The target is a UDP-glycosyltransferases domain-containing protein from fabids.

Target sequence: MWVACMSSSKKPRWIQWLDKKLEEKCSVLYVAFGSQAEISNEQLQEIGKGLEESMVNFLWVIRKNEWGLPEGFEERVGNRGIVVREWVDQREILMHESVEGFLSHCGWNSVLESICAGVPILAWPMMAEQHLNARMVEEEIKVGLRVETCNGSVRGFVKWEGLRKTVKELMEGEKGREGRKKVMELANMAKNAMQEGGSSWSTLNLLLQETK

Starting nanobody, numbered sequentially rather than by an antibody scheme: QVQLVESGGGSVQAGGSLRLSCAASGYILFINKMGWFRQAPGKEREGVAALNLLRLSAYYADSVKGRFTVSLDNAKNTVYLQMNSLKPEDTALYYCAARELYFRGILEPEGLDYWGQGTQVTVSA

In silico complex, binder last:
Amino acid sequence: MWVACMSSSKKPRWIQWLDKKLEEKCSVLYVAFGSQAEISNEQLQEIGKGLEESMVNFLWVIRKNEWGLPEGFEERVGNRGIVVREWVDQREILMHESVEGFLSHCGWNSVLESICAGVPILAWPMMAEQHLNARMVEEEIKVGLRVETCNGSVRGFVKWEGLRKTVKELMEGEKGREGRKKVMELANMAKNAMQEGGSSWSTLNLLLQETK
Amino acid sequence: QVQLVESGGGSVQAGGSLRLSCAASGYILFINKMGWFRQAPGKEREGVAALNLLRLSAYYADSVKGRFTVSLDNAKNTVYLQMNSLKPEDTALYYCAARELYFRGILEPEGLDYWGQGTQVTVSA
């Protein structure tokens, strides 16, 4: 039986939590929307309920000033989820072996970091070029899915039922399995094509910009 | 399609060191995990160390932690197992193995898609 080392005194508590999930052979959904988007309390309620009802394990990064979590949410999810209000090293989380999905606003750096880590994306674009990035993720390179909005609006509100459905499809469904296969292929192609002085991130960025 | 070739086995005295190599060739684009397994005479094959080739996370059996180190030379598509402070109990046939696309069972032999022929390590008292 394999036992990961969990006793580093320098590890953040959420990395220690991920280590435990890996030991338990659980997959984790990483959830983060960047620092610039404001998420209404109503939308936070729906995200929390969607994650709760999906039954997936999750690590959810929330801004310090966002307080609209469902009443009793953290107690009800228990060890299945962790809420983090501290600054996190996103690359460290995405590179953790237990992380198997990323619910993301699809800022370009987040997309590249996820692909380089071999993590499929559930895309939730909120502003600017993120909508184009989300289309690329789902339709062009097929490394993930998009969330379902009310009435199909591009900038629409996301209900917990739609979130639950797409989270489960990413983490457990056939489209998620296909996305994981595609993202791994892209990650390895970027790694194998790396040139002197470059990185997988830089190589992937160039390849994807030429396909746009 | 994928071939794994081990090398670097041999005989050493207890307390000595060896470095095993596993060179991967063929269509390796789908290989994301490689590991080392060993089988002593009369015993079941057991996992020793594993490396995720993309995320670079390494995992070790308790019996070898602190003594063995797994690493990757990406340019040569070669994974190494550095074995230090060897004990007679480390005597075994060592296999390299690889997995496509699956997460489960990092050190479990089931679910591994490709295996090398093995290289013998003998540690004398």
């Amino acid at each position: 039986m394999w036992v990961a080392c969990m006793s580093s005194s320098k590890k953040p508590r959420w990395i220690q939590w991920l280590d435990k999930k890996l030991e338990e052979k659980c997959s984790v959904l990483y959830v983060a929307f960047g620092s610039q988007a404001e998420i209404s309390n109503e939308q936070l309620q729906e995200i929390g309920k969607g994650l709760e009802e999906s039954m997936v394990n999750f690590l959810w990064v929330i801004r310090k000033n966002e307080w609209g979590l469902p009443e009793g949410f953290e107690e009800r999810v228990g060890n299945r989820g962790i809420v983090v209000r501290e600054w996190v090293d996103q690359r460290e989380i995405l590179m953790h072996e237990s992380v198997e999905g990323f619910l993301s606003h699809c800022g370009w750096n987040s997309v590249l970091e996820s692909i380089c880590a071999g993590v499929p994306i559930l895309a939730w674009p909120m502003m600017a070029e993120q909508h184009l990035n989300a289309r690329m993720v789902e339709e062009e390179i097929k490394v993930g899915l998009r969330v379902e909005t009310c009435n199909g609006s591009v900038r629409g509100f996301v209900k917990w039922e739609g979130l639950r459905k797409t989270v489960k499809e990413l983490m457990e469904g056939e489209k998620g399995r296909e996305g994981r296969k595609k993202v791994m292929e892209l990650a390895n192609m970027a790694k194998n094509a790396m040139q002197e002085g470059g990185s997988s991130w830089s190589t992937l960025n160039l390849l994807l910009q030429e396909t746009k | 399609q994928v071939q794994l070739v081990e090398s670097g086995g041999g005989s050493v005295q207890a307390g000595g060191s060896l470095r095993l190599s596993c060179a991967a060739s063929g269509y390796i684009l789908f290989i994301n995990k490689m590991g080392w397994f060993r089988q002593a005479p009369g015993k079941e094959r057991e996992g020793v160390a594993a490396l995720n080739l993309l995320r670079l996370s390494a995992y070790y059996a308790d019996s070898v932690k602190g003594r063995f180190t797994v690493s990757l030379d990406n340019a040569k598509n070669t994974v190494y197992l550095q074995m230090n402070s060897l004990k007679p109990e480390d005597t075994a046939l060592y296999y390299c193995a690889a997995r496509e696309l699956y997460f489960r069972g990092i050190l479990e032999p089931e679910g591994l898609d490709y295996w090398g022929q093995g290289t013998q390590v003998t540690v004398s008292a």

All structures and binding outcomes here are predicted, not measured.

Round 1. The binder's N32, in CDR1, rests against target M184. Does N32M damage the interface of the template, the best design so far?

Prediction: Yes, binding likely suffers greatly. No reliable pose emerges, perhaps because methionine is too long for this spot.

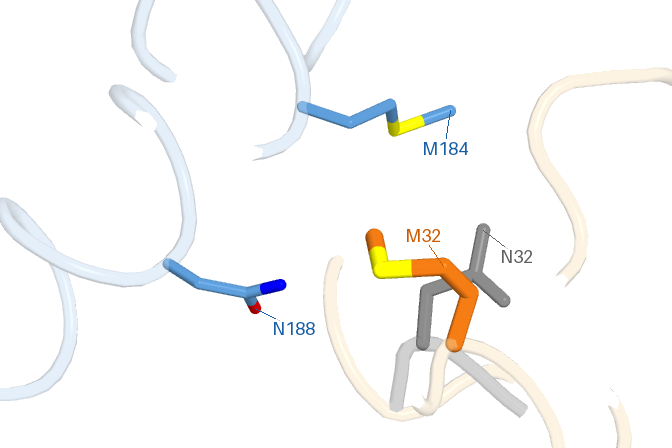
N32M near target M184 and N188, with the old side chain gray, the new one orange and target residues blue. These views use one predicted model apiece and draw its polar contacts as dashes; the discussion ignores those that don't recur across predictions.

Round 2. In CDR2, the backbone of L53 hydrogen-bonds to target K191, while R55 touches target M95 and bonds to the target backbone at H96, E97, V99 and A117. In CDR3, L101 meets target K181. Does L53V+R55Y+L101G undermine what the template does well?

Prediction: Yes, severely. The binder has no convincing placement, and any of the three substitutions could be responsible.

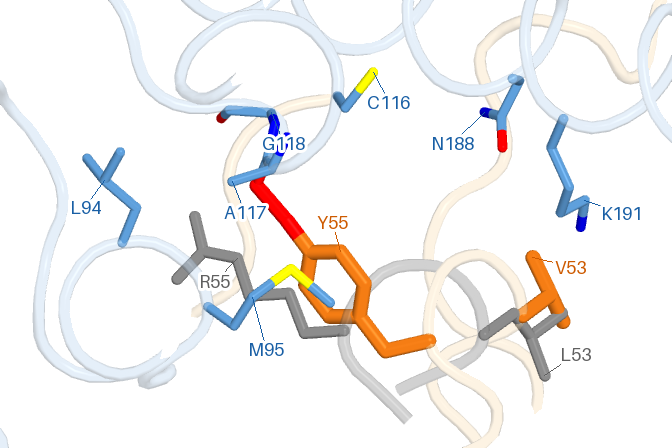
R55Y and L53V near target M95, A117 and K191.

Round 3. Binder L29 touches target N188 and M189, its backbone bonding to the former. Binder N32 meets target M184, and binder F103 meets target E97. If we make L29G+N32S+F103H, do we lose affinity?

Prediction: Yes, expected affinity falls, and the pose is uncertain. Glycine may loosen CDR1, though its effect is not isolated.

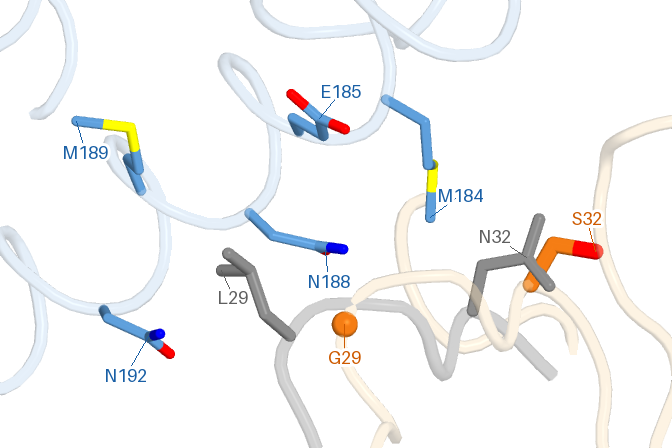
L29G and N32S near target M184, N188 and M189.

Round 4. Binder N32 and F103 touch target M184 and E97 respectively, while CDR3's R104 has no stable partner. Assuming N32S+F103H+R104I were built, would it beat the template?

Prediction: Most likely, yes, and it becomes the template. S32 keeps target M184, H103 grazes target E97 and E100, and I104 settles against target L22, K25, S98 and E100. Binder Y102 and E108 gain packing with target E100 and K25 respectively, while binder L54 loses target A117. Isoleucine plausibly suits the target's leucine and the hydrocarbon stem of its lysine, but the credit belongs to the set.

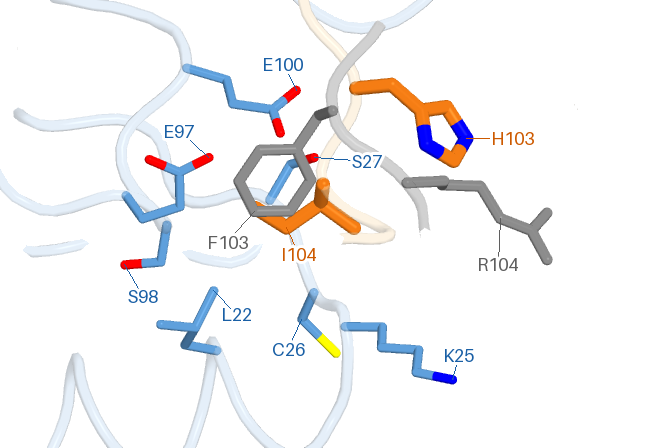
R104I and F103H near target L22, K25, E97 and E100.

Round 5. Binder F30 lies against target K181 and E185, and binder L54 against target M184, A187 and K191. R55 bonds to the target backbone. Say we engineer in F30L+L54E+R55I: gain, loss, or no real change?

Prediction: A large loss, with no dependable pose. Possible causes are a charge placed on a largely nonpolar patch and the removal of arginine's hydrogen bonds.

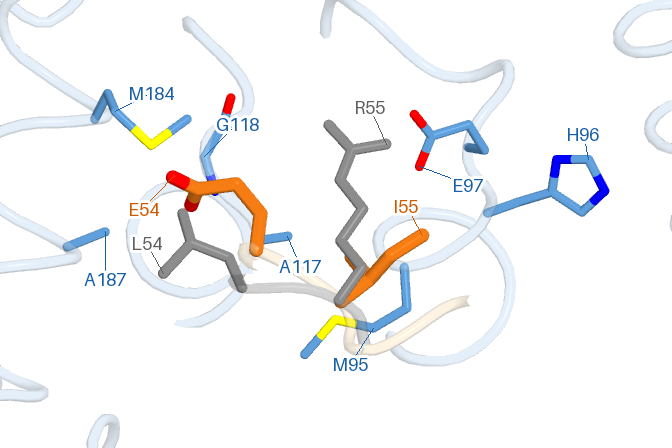
L54E and R55I, overlaid on the template's pose, near target M95, A117, M184 and A187.

Round 6. The backbones of binder L29 and L53 bond to target N188 and K191 respectively. Binder Y102 touches target E100 and R180 and bonds to the backbone of target E97. Can L29D+L53D+Y102N be regarded as beneficial?

Prediction: No, it appears highly detrimental, leaving the pose unresolved. Two aspartates may be costly to bury, and asparagine offers less packing surface than tyrosine.

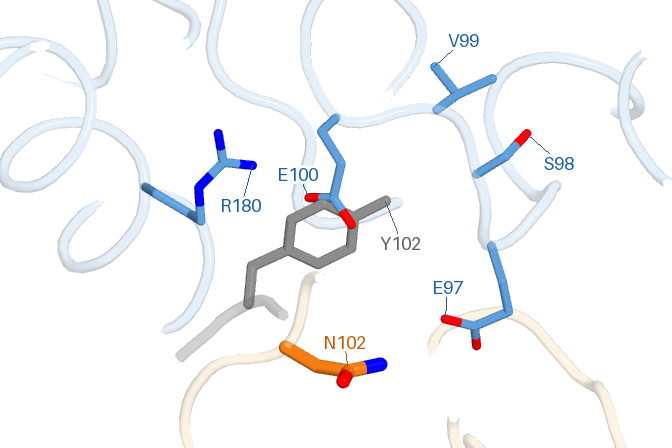
Y102N near target E97, E100 and R180.

Round 7. Binder L29 hydrogen-bonds through its backbone to target N188. Can you tell whether L29P damages the interface?

Prediction: Yes, binding likely suffers badly. No clear pose is found. Proline lacks an amide hydrogen and restricts the backbone, so it may disrupt that bond or reshape CDR1.

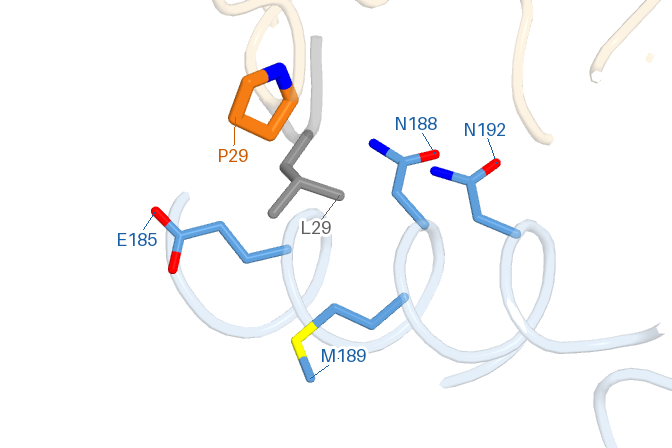
L29P near target E185, N188 and M189.

Round 8. Binder N52 hydrogen-bonds to target E97, R55 bonds to the target backbone, and binder E108 forms a salt bridge with target K25. Does N52H+R55N+E108W undermine the template's strengths?

Prediction: Yes, it undermines them heavily. The binder's position is uncertain, possibly because three polar attachments change at once.

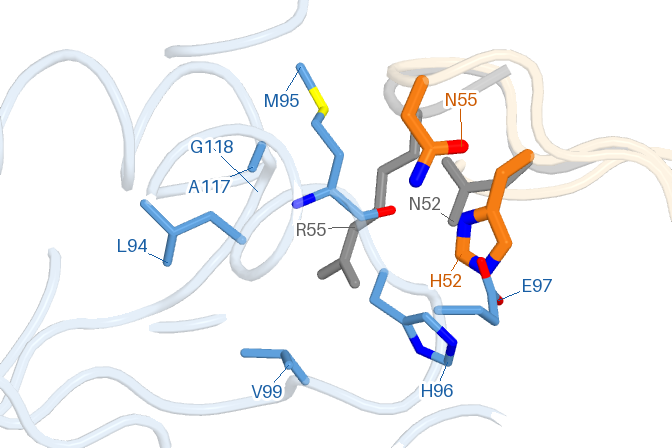
R55N and N52H, overlaid on the template's pose, near target H96, E97 and A117.

Round 9. Binder I28, L101 and E108 respectively skim target N188, lean on target K181 and pair with target K25. If we make I28Y+L101K+E108M, do we lose affinity?

Prediction: Yes, computed affinity falls sharply, without a trustworthy pose. Charge may matter: methionine cannot form the salt bridge, and the new lysine would face another lysine.

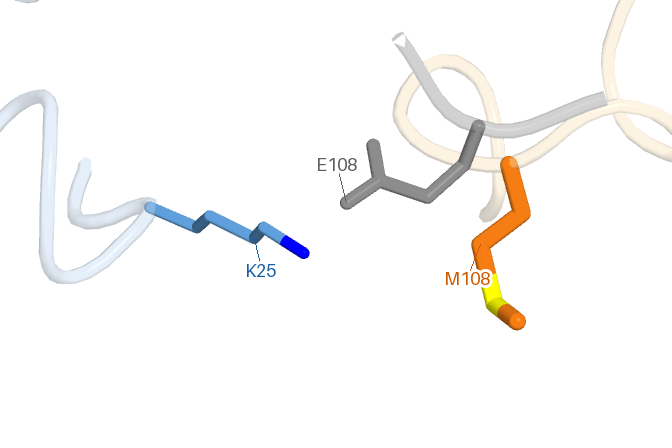
E108M, overlaid on the template's pose, beside target K25.

Round 10. Binder R55 touches target M95 and bonds to the target backbone at H96, V99 and A117. Assuming R55T were built, would it outdo the template?

Prediction: Probably not; it would fall far short. No settled pose results, and threonine is presumably too short to reach those backbone groups.

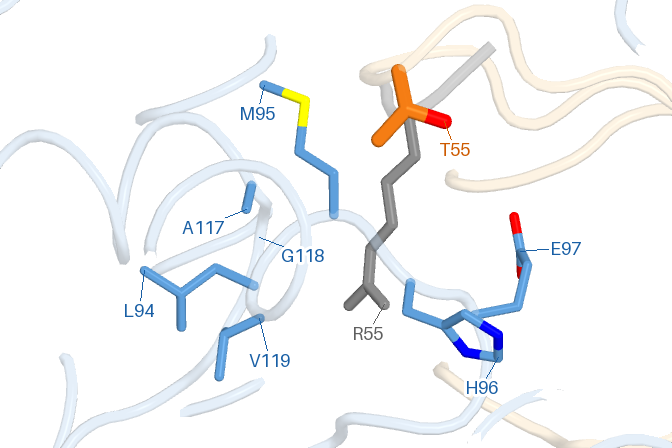
R55T near target M95, H96 and A117.

Round 11. Say we engineer in R55F, replacing the same backbone-bonding arginine. Gain, loss, or no real change?

Prediction: A large loss, again with no reliable placement. Phenylalanine offers bulk but no side-chain hydrogen-bond donor, suggesting that filling the space is not enough.

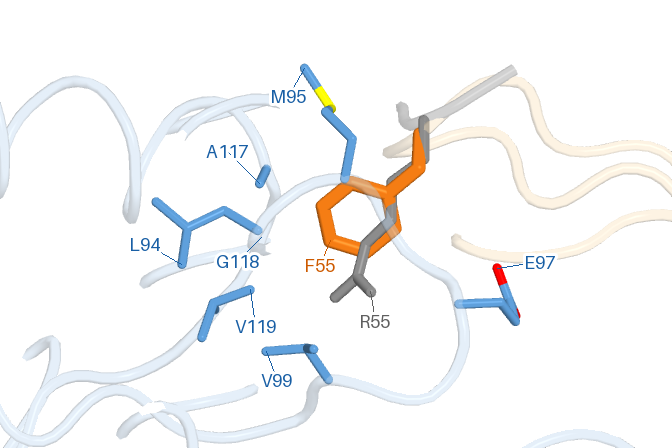
R55F, overlaid on the template's pose, near target L94, M95 and A117.

Round 12. Binder F30 sits against target K181 and E185. Can F30T be regarded as beneficial for engaging the target?

Prediction: Yes, highly beneficial, and it joins the template. T30 keeps both contacts. R55 trades its bond to target V99 for bonds to the target backbone at L94 and M95, and binder L101 gains target R177. A small polar residue may suit this charged helix face better than an aromatic ring, letting the other loops settle.

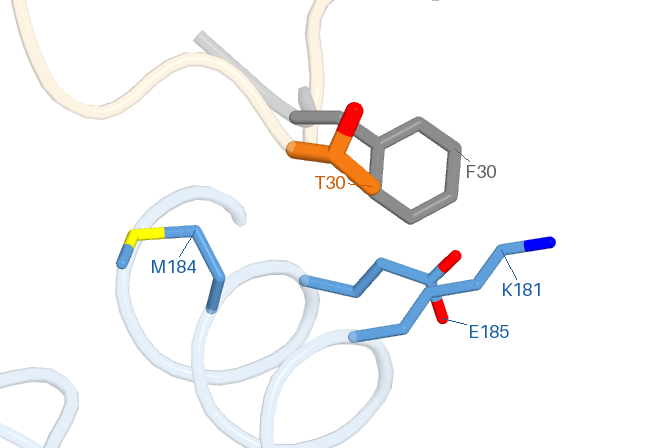
F30T near target K181, M184 and E185.

Round 13. Binder Y102 rests on target E100 and R180. Would you say Y102K damages the interface?

Prediction: Yes, binding likely suffers. K102 only brushes those residues, and binder L54 loses contact with target N188. The ring probably packs better than a flexible lysine, which target R180 may also repel.

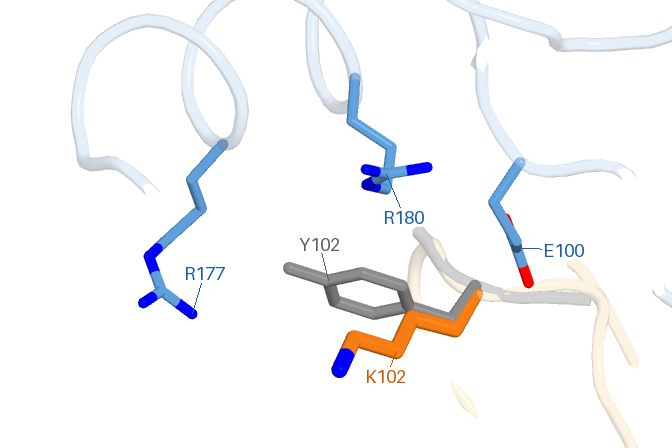
Y102K near target E100, R177 and R180.

Round 14. Binder L101 contacts target R177, R180 and K181. Does L101G undermine what the template does well?

Prediction: Yes, it undermines it. G101 makes no lasting contact. R55 loses its bonds to target L94 and M95 while regaining target V99, and binder H103 loses target E97. Leucine seems to brace the interface against the hydrocarbon stems of three basic residues.

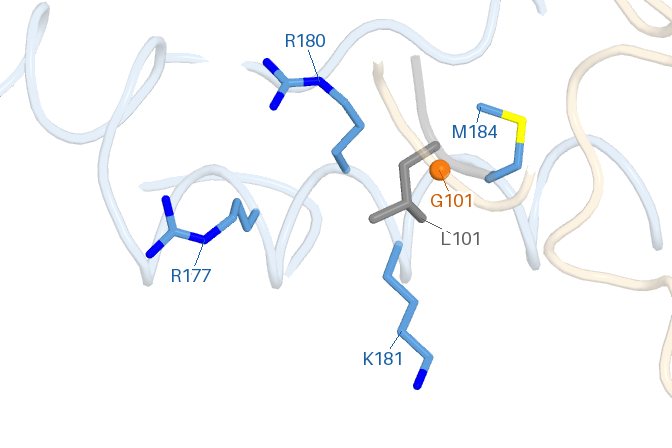
L101G near target R177, R180 and K181.

Round 15. Binder L53 bonds through its backbone to target K191, R55 bonds to the target backbone at L94, M95, H96 and A117, and CDR3's G105 has no regular partner. If we make L53V+R55Y+G105L, do we lose affinity?

Prediction: No, modelled affinity rises, and all three are kept. V53 retains the backbone bond. Y55 bonds to the target backbone at L94 and A117 and lies against target M95, E97 and A117, while L105 reaches target K25. The gain comes even though binder K33 and N52 lose their salt bridge and hydrogen bond to target E97. Tyrosine's hydroxyl plausibly supplies the donor that phenylalanine lacks. L53V+R55Y also appears in round 2, so that loss may reflect L101G or the earlier template. None of these three substitutions is tested alone.

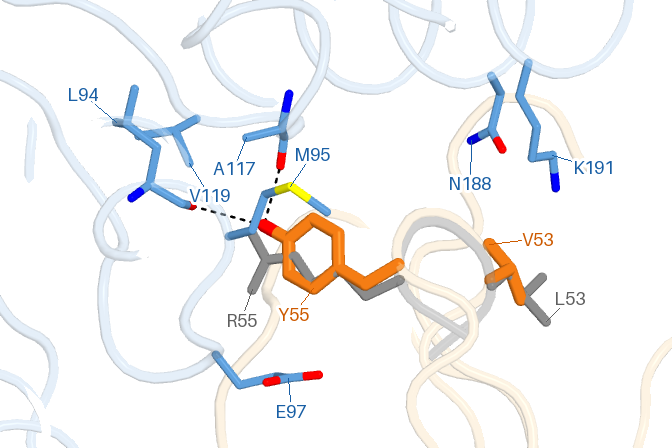
R55Y and L53V near target L94, M95, A117 and K191.

The best design overall carries F30T+N32S+L53V+R55Y+F103H+R104I+G105L and is predicted to bind far better than the start, with a confidently modelled interface.

Final sequence: QVQLVESGGGSVQAGGSLRLSCAASGYILTISKMGWFRQAPGKEREGVAALNVLYLSAYYADSVKGRFTVSLDNAKNTVYLQMNSLKPEDTALYYCAARELYHILILEPEGLDYWGQGTQVTVSA

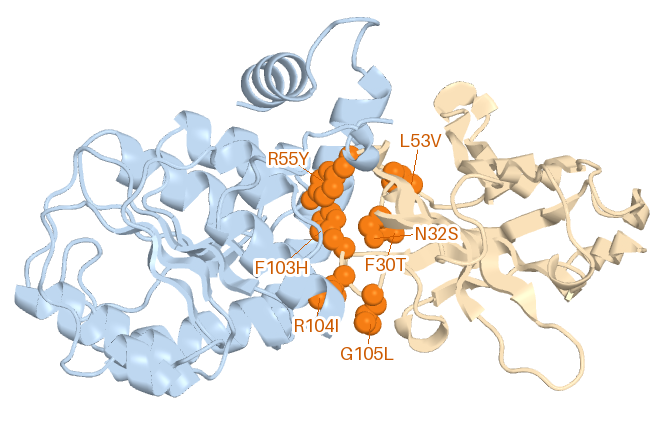
The final complex, with the target pale blue, the binder pale orange and substituted side chains as orange spheres.

Along the target's helical stretch from R177 to N192, the predictions favor small polar side chains at binder positions 30 and 32, leucine at 101 and tyrosine at 102. Less directly, they support nonpolar residues at 29, 53 and 54, with backbone bonds to target N188 and K191 preserved. Binder position 55 appears to need a long hydrogen-bond donor that reaches the target backbone near M95 and A117: arginine or, in the final setting, tyrosine. Around target K25, the favored arrangement is aliphatic residues at binder 104 and 105 plus glutamate at 108, with binder H103 engaging target E97 and E100, though this evidence comes from combined substitutions.

The predictions argue against proline at binder position 29, methionine at 32, threonine or phenylalanine at 55, glycine at 101 and lysine at 102, and more tentatively against acidic residues at 29, 53 and 54.